Mutating a minibinder against chorismate mutase

The target is chorismate mutase: MFVRAVRGATTVENNDALEIIDETRNLLEEMIKKNEIKQDDVASVVFTVTKELNAAFPAVAARQIGWTDVALMCMSEIDVPGSLEKCIRVLIHINTEKKNSEIQNVYLKGAKILRPDLAAES

The starting design is a 73-residue minibinder: HHHHFDPNYVYIYLIIEEGKYYIKIEDIEYLMSREITKEQFERYKKRGKEIIKKRGGKDSGLKVEVIDYDEDQ

Backbone model:
């Protein structure tokens, strides 16, 4: 049993509460599916949003999928000029038998530009 | 009336009061409210319906209610 982390990112078109929550949920669901994540194995989840995304807390999406007993934290992403805008990032810490090489990070929508080598998949 | 809170749901209230538009967002941990534009109000209303339909209604984890305090004025 190891502590591993799964990374994910997506983008939204607008600083819109429902869009932020729903796109975060889409991202979480894909991360869970690709890594076979079970709630009871999740140690914590960190969400970051770029500074202009402040209409809702993305952690709400984790509660929608039933992760009401999981440690969640929302943060603002550092404001580096020229970085990807309107971006939601998720870091999930899990207890697992998987090796780092078996972890499948997920990049959706505009965040595919961050890992074009991985984002060739649909 | 106290709402019966489902811990898996976020509750969105789209409010019209004295010619102004508001969104209230509530779940088991967060409560926030702010004034929004009419355009944002209509967008939230439309997007809320779309999300609920896409995710199968009662399993959507989302409830959206429109409260128009000006309707009876």
């Amino acid at each position: 049993m190891f502590v591993r982390a799964v990374r994910g990112a997506t983008t939204v078109e607008n600083n819109d509460a429902l869009e932020i929550i729903d796109e975060t949920r889409n991202l979480l669901e894909e991360m869970i599916k690709k890594n076979e994540i079970k709630q009871d194995d999740v140690a914590s989840v960190v969400f970051t949003v770029t500074k202009e995304l402040n209409a809702a807390f993305p952690a709400v999406a984790a509660r929608q999928i039933g992760w009401t007993d999981v440690a969640l934290m929302c943060m603002s992403e550092i404001d580096v000029p020229g970085s990807l805008e309107k971006c939601i990032r998720v870091l999930i810490h899990i207890n697992t038998e998987k090796k780092n090489s078996e972890i499948q990070n997920v990049y959706l929508k505009g965040a595919k530009i961050l890992r074009p080598d991985l984002a060739a998949e649909s | 009336h106290h709402h019966h809170f489902d811990p898996n749901y976020v509750y969105i209230y789209l409010i019209i009061e004295e010619g102004k538009y508001y969104i209230k967002i509530e779940d088991i941990e967060y409560l926030m409210s702010r004034e929004i534009t009419k355009e944002q109000f209509e967008r939230y209303k439309k997007r809320g319906k779309e999300i609920i339909k896409k995710r199968g209604g009662k399993d959507s984890g989302l409830k959206v209610e429109v409260i128009d305090y000006d309707e009876d004025q």

The site spans two stretches of the target. One is a loop and helix running from N14 to E29, where hydrophobic L18 and positive R25 sit among the acids D16, E19, D22, E23 and E29. The other runs from N54 to Q64 and offers a greasier surface around F57, A59 and V60, with R63 and the strand residue L72 nearby. The binder meets the first stretch mainly with its helix, and the second with its strands and loops.

Nothing here is measured in a lab: the structures and the effect of every mutation are computed predictions. Each candidate is made from the running best and compared with it, and mutations always refer to the binder.

1. So here's the deal with the Y30F and Y44D candidate: it is predicted to bind better than the starting design. In a binder loop, Y30 lies against target F57, V60 and R63, while F30, lacking the hydroxyl, settles on F57 and A59. On the binder's helix, Y44 covers target D16, A17 and L18 and hydrogen-bonds to the A17 backbone. The smaller D44 touches target L18 and bonds to its backbone, despite the like charge of D16 nearby. Binder Q40 and R43 also gain contacts with the target's N14 to D16 loop. The credit can't be divided between the mutations, and both are carried forward.

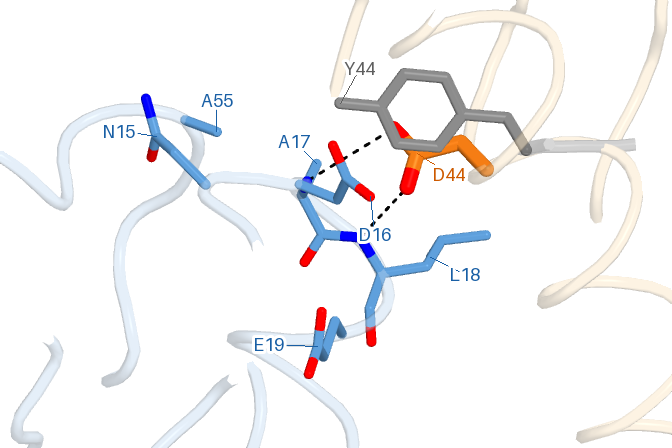
Y44D beside target N15, D16, A17 and L18, with the old side chain in gray, the new one in orange and target residues in blue. Dashes in these pictures mark polar contacts in a single prediction; the text counts only contacts that most of the models share.

2. In the calculations, R43H is predicted to weaken binding sharply. From the binder's helix, R43 rests on target N14 and D16 and forms a salt bridge with D16. Histidine manages only a hydrogen bond to D16, and binder Q40 and D44 lose bonds to the target backbone. This acidic loop probably suits a long, positive side chain better than a short, mostly neutral ring. R43 stays.

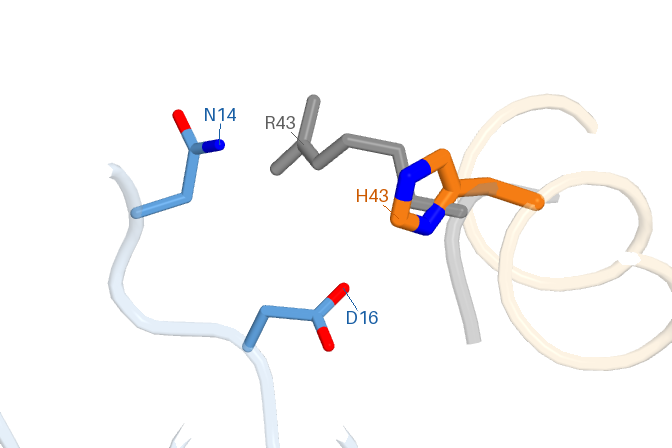
R43H with target N14 and D16.

3. Carrying R55Y, the binder improves on the running best in predicted binding. Helix residue R55 makes salt bridges with target D22 and E29 and a hydrogen bond to N26, but it also puts its positive charge beside target R25. Tyrosine still lies against R25 and hydrogen-bonds to R25, N26 and E29. Relieving the repulsion while keeping polar contacts plausibly outweighs the lost salt bridges. R55Y joins the running best.

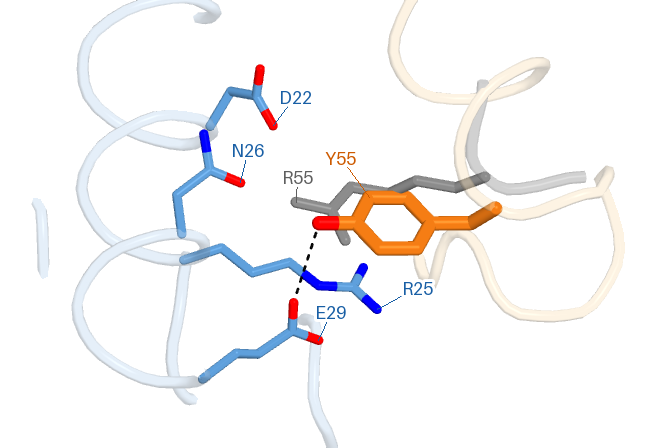
R55Y among target D22, R25, N26 and E29.

4. Here's what F30L does to this binder: it leaves predicted affinity about the same. The F30 ring reaches target F57, A59, V60, R63 and L72, whereas leucine keeps only F57. Its neighbors in the binder loop, I28 and E29, pick up contacts with target T68 and R63, which may offset the loss. With no clear gain, F30 remains.

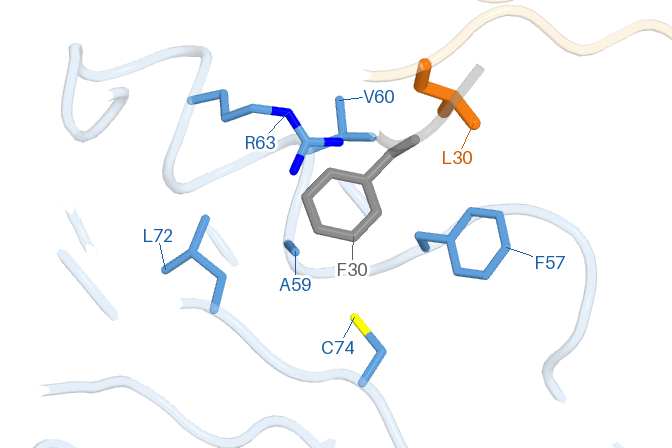
F30L facing target F57, A59, V60, R63 and L72.

5. Status of D44W: predicted affinity falls far below the running best. Binder D44 hydrogen-bonds to the backbone of target A17 and L18, at the start of a helix, where exposed backbone NH groups welcome an oxygen acceptor. The tryptophan candidate can't be placed reliably on the target, so it has no contacts to read. Size alone is a doubtful explanation, since the original tyrosine fits here, but tryptophan lacks the side-chain oxygen that tyrosine and aspartate share. D44 is kept.

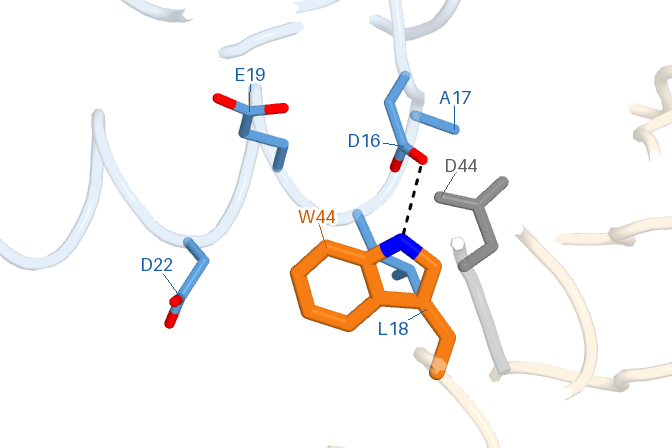
D44W near target D16, A17, L18 and E19.

6. The deal with L62M is that it is expected to bind about as well as the running best. On the binder's fourth strand, L62 touches target Q64, and methionine reaches target L18 as well. Meanwhile, binder D27 loses its packing against target R63, and binder Y55 its hydrogen bond to target N26. The changes may simply cancel, and L62 stays.

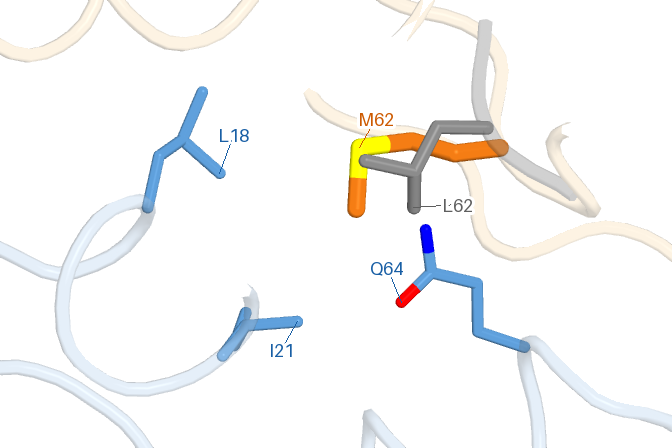
L62M with target L18, I21 and Q64.

7. By computation, R47F weakens binding by a wide margin. From the binder's helix, R47 stretches across target L18, E19 and D22 and forms salt bridges with E19, D22 and E23. Phenylalanine still touches L18 and E19 but has no charge to offer the acids, which is the likely reason for the drop. The mutation is discarded.

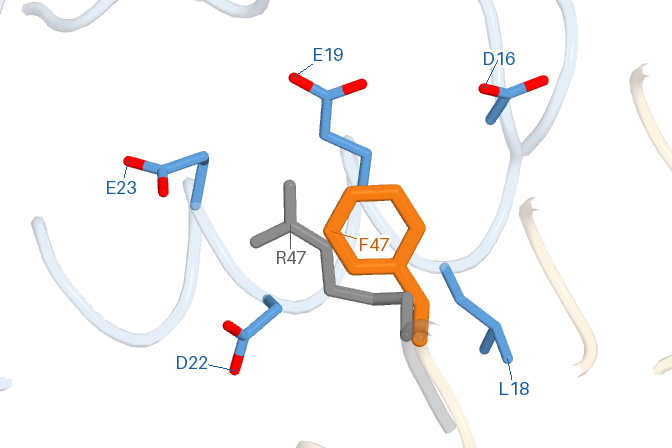
R47F opposite target L18, E19, D22 and E23.

8. Carrying I28K, the binder is predicted to bind better than the running best. Neither isoleucine nor lysine makes a lasting contact with the target from this loop position, so the contacts don't explain the gain. An added positive charge might suit an acidic target from a distance, but that is a guess. I28K is carried forward alongside Y30F, Y44D and R55Y.

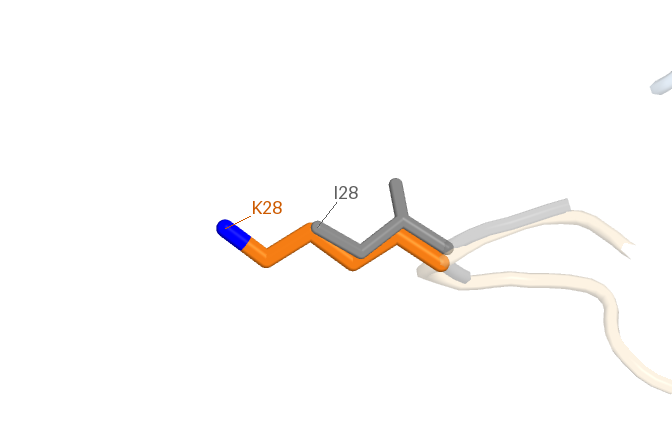
I28K, with no target residue close enough to be drawn.

9. Here's what D44F and G61N do together: they greatly lower predicted affinity. Beforehand, binder D44 bonds to the backbone of target A17 and L18, and binder G61, in a loop, only grazes target R25 and Q64. Afterward, no dependable arrangement of the complex emerges. Phenylalanine's side chain can't make those hydrogen bonds, though replacing a flexible glycine could also hurt. Neither mutation is kept.

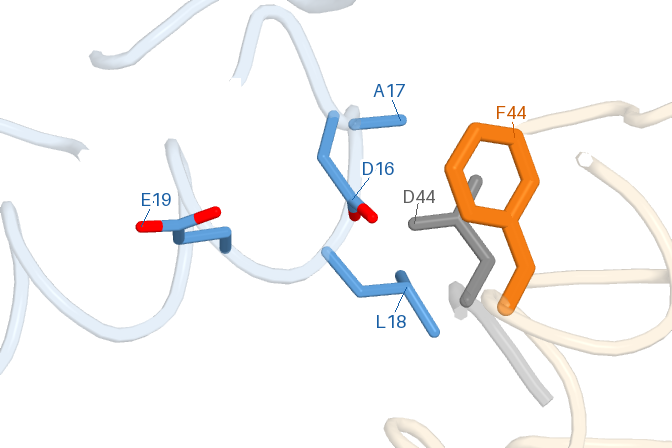
D44F beside target D16, A17, L18 and E19.

10. Status of F30M: computed affinity is lower than that of the running best. Binder F30 nestles against target F57, A59, R63 and L72, while methionine only brushes F57, V60 and R63. The salt bridge from binder E29 to target R63 goes too. Since leucine holds its own here, the need seems to be for firm hydrophobic contact with target F57, with or without a ring. F30 stays.

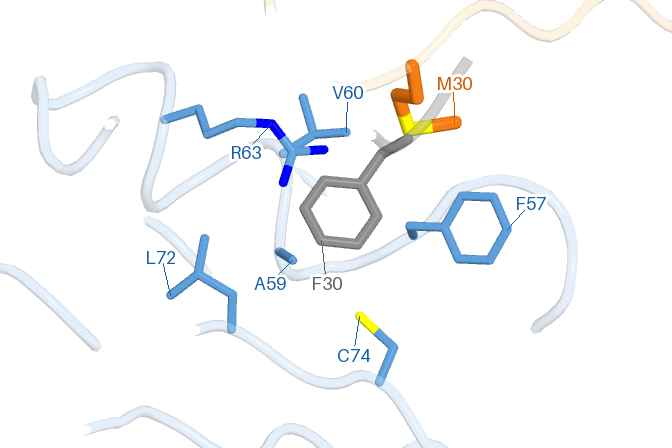
F30M among target F57, A59, V60, R63 and L72.

11. So here's the deal with D44W plus G48W: the candidate is predicted to bind far worse. Both positions are on the binder's helix, where D44 holds the backbone of target A17 and L18, and G48 just skims L18. With both tryptophans in place, the binder's position on the target is uncertain. D44W is already very damaging alone in candidate 5, so this says little about G48W. Both are dropped.

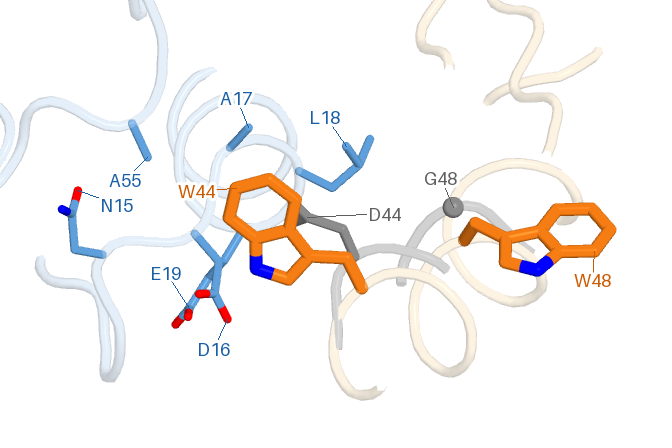
D44W and G48W laid onto the earlier design's pose, near target D16, A17, L18 and E19.

12. In the calculations, F30R with R47P is predicted to weaken binding severely. Binder F30 covers the patch around target F57, and binder R47 pairs with target E19, D22 and E23, but the mutated binder yields no trustworthy complex to compare. Arginine would bring a charge to a greasy patch beside target R63, while proline would remove salt bridges and could distort the binder's helix. Either might be enough, and neither goes forward.

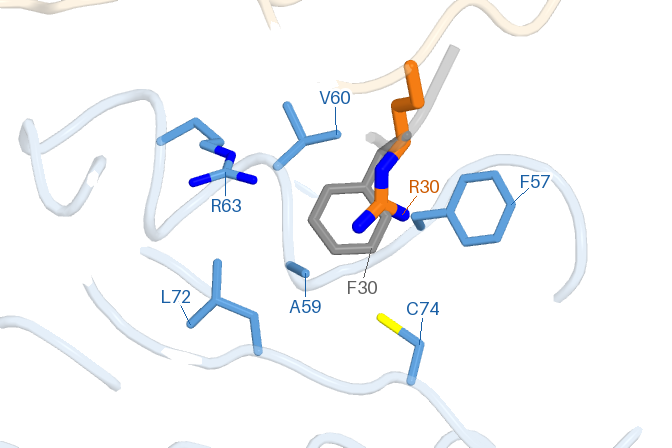
F30R laid onto the earlier design's pose, near target F57, A59, V60, R63 and L72.

13. Carrying L62M, this time with K28 in place, the binder is essentially unchanged in predicted binding. Leucine now sits at the very edge of target L18 and Q64, and methionine makes fuller contact with both. However, binder I51 loses target L18, and binder F30 loses target R63. It again looks like an even trade, and L62 remains.

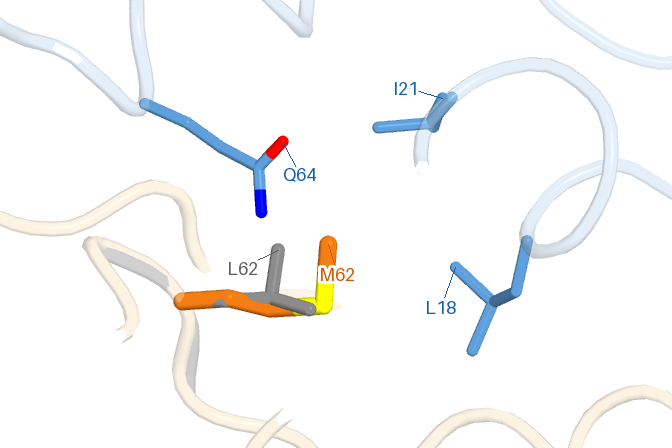
L62M beside target L18, I21 and Q64.

14. Here's what Q40E does to this binder: it lowers modelled affinity steeply. On the binder's helix, Q40 hydrogen-bonds to the backbone of target N15. Glutamate has almost the same shape, but it loses that bond and sets a negative charge near target D16. Binder M32 also slips off target A55 and A56. Losing a hydrogen-bond donor while adding repulsion probably accounts for the damage. Q40 is kept.

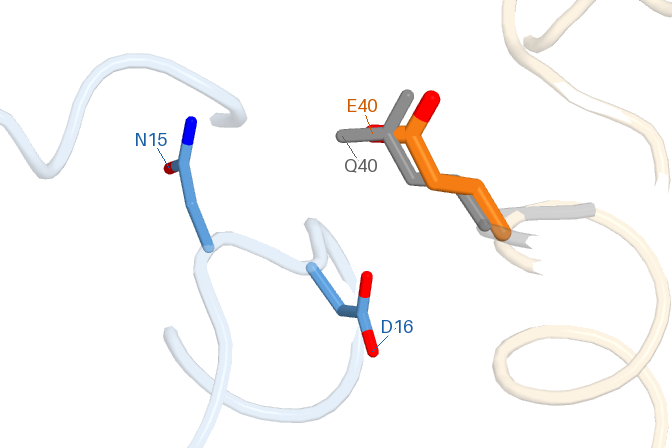
Q40E with target N15 and D16.

15. Status of I12V: predicted affinity is about level with the running best. On the binder's first strand, isoleucine and the slightly smaller valine both rest against target L18, so the extra carbon appears dispensable. Elsewhere, binder F30 gains target V60 while binder I51 loses target L18. I12 stays.

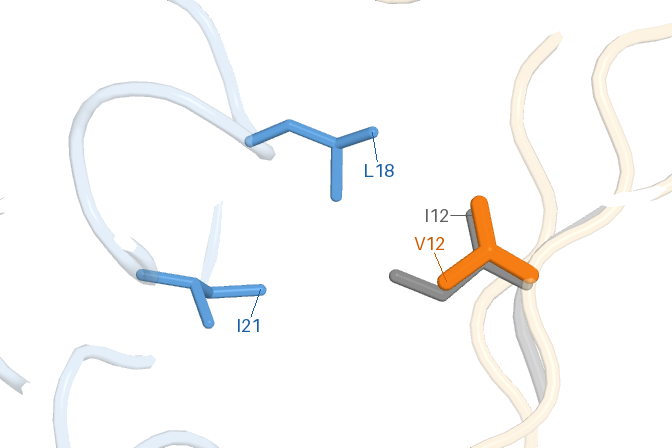
I12V next to target L18 and I21.

16. The deal with R34Y plus I51Y is that the candidate is expected to bind worse. On the binder's third strand, R34 hydrogen-bonds to target N54, whereas tyrosine shifts to target A55 and its backbone. On the helix, I51 touches target L18 and D22, and tyrosine gives up L18 while adding hydrogen bonds to target R25 and Q64. Binder E29 also loses its salt bridge to target R63. The new bonds apparently don't repay the losses, though neither mutation can be blamed separately. Both are set aside.

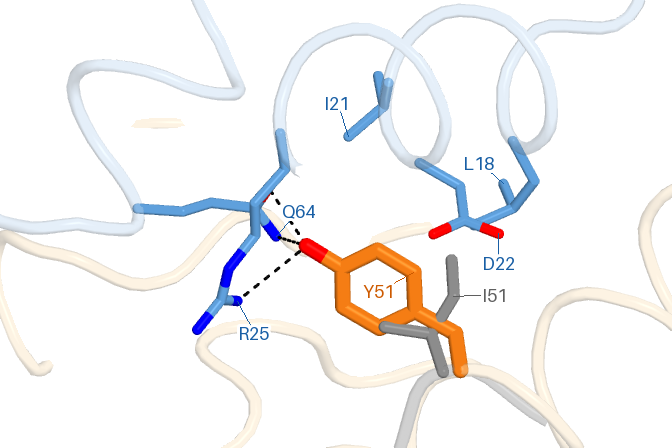
I51Y among target L18, D22, R25 and Q64.

17. By computation, R34F with E50K weakens binding greatly. Phenylalanine at 34 leans on target A55 and gives up the hydrogen bonds to target N54. Helix position 50 has no stable target contact as either glutamate or lysine. Farther off, binder F30 loses target F57 and A59, and binder E29 loses its salt bridge to target R63. Both candidates that replace R34 suffer, which hints that it matters, but an indirect effect of E50K can't be excluded. Neither is adopted.

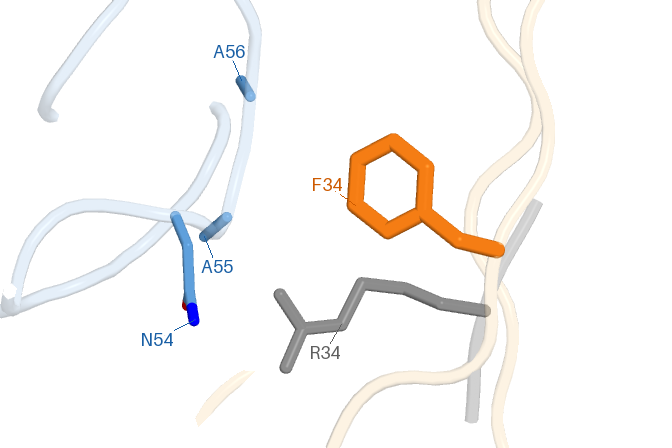
R34F beside target N54, A55 and A56.

18. Carrying R47K, the binder roughly matches the running best in predicted binding. Like arginine, lysine lies across target L18, E19 and D22. It keeps the salt bridge to D22, though not those to E19 and E23. Set beside R47F, this suggests that a positive charge on a long side chain matters more than any full set of pairings. R47 stays.

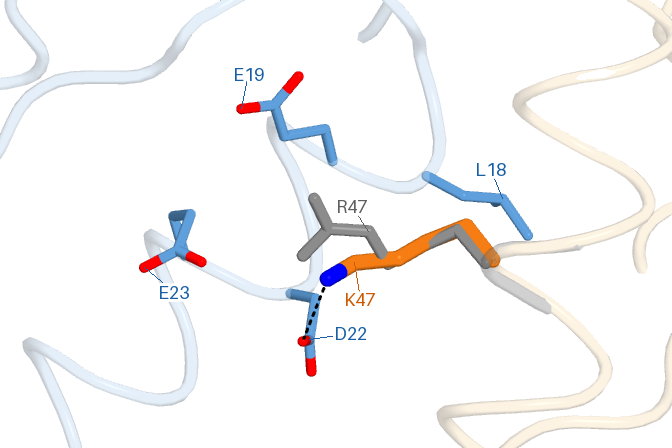
R47K opposite target L18, E19, D22 and E23.

The overall best is candidate 8, which carries I28K, Y30F, Y44D and R55Y and is predicted to bind far better than the starting design, with a confidently modelled interface.

Its sequence is: HHHHFDPNYVYIYLIIEEGKYYIKIEDKEFLMSREITKEQFERDKKRGKEIIKKYGGKDSGLKVEVIDYDEDQ

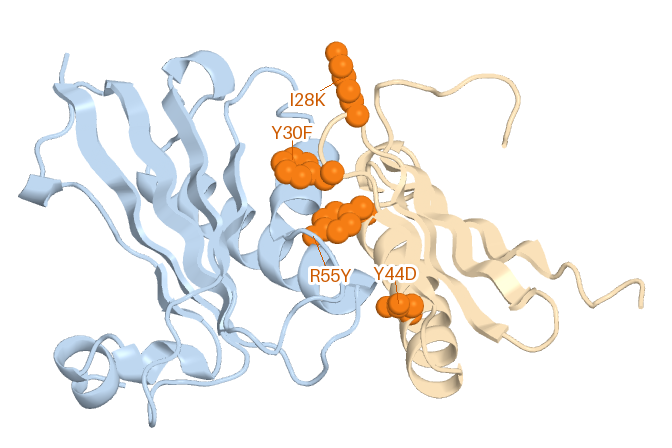
The whole final complex, with the target in pale blue, the binder in pale orange and the side chains that differ from the start as orange spheres.

So what does this target want from a binder? Along its acidic loop and helix, the predictions favor long, positive side chains at binder positions 43 and 47, with lysine about as good as arginine at 47. They also favor side chains that bond to the target backbone: a neutral amide at 40 and an oxygen acceptor such as aspartate at 44. Positive charge has its limits, since at binder position 55, beside target R25, tyrosine does better than arginine.

On the patch around target F57, the predictions favor phenylalanine or leucine at binder position 30. Arginine at 34 and isoleucine at 51 look worth keeping, though neither is tested alone, and lysine at 28 helps for reasons the contacts don't reveal. Positions 12 and 62 tolerate modest hydrophobic swaps. The choices they warn against most clearly are glutamate at 40, histidine at 43, tryptophan at 44, phenylalanine at 47 and, less severely, methionine at 30.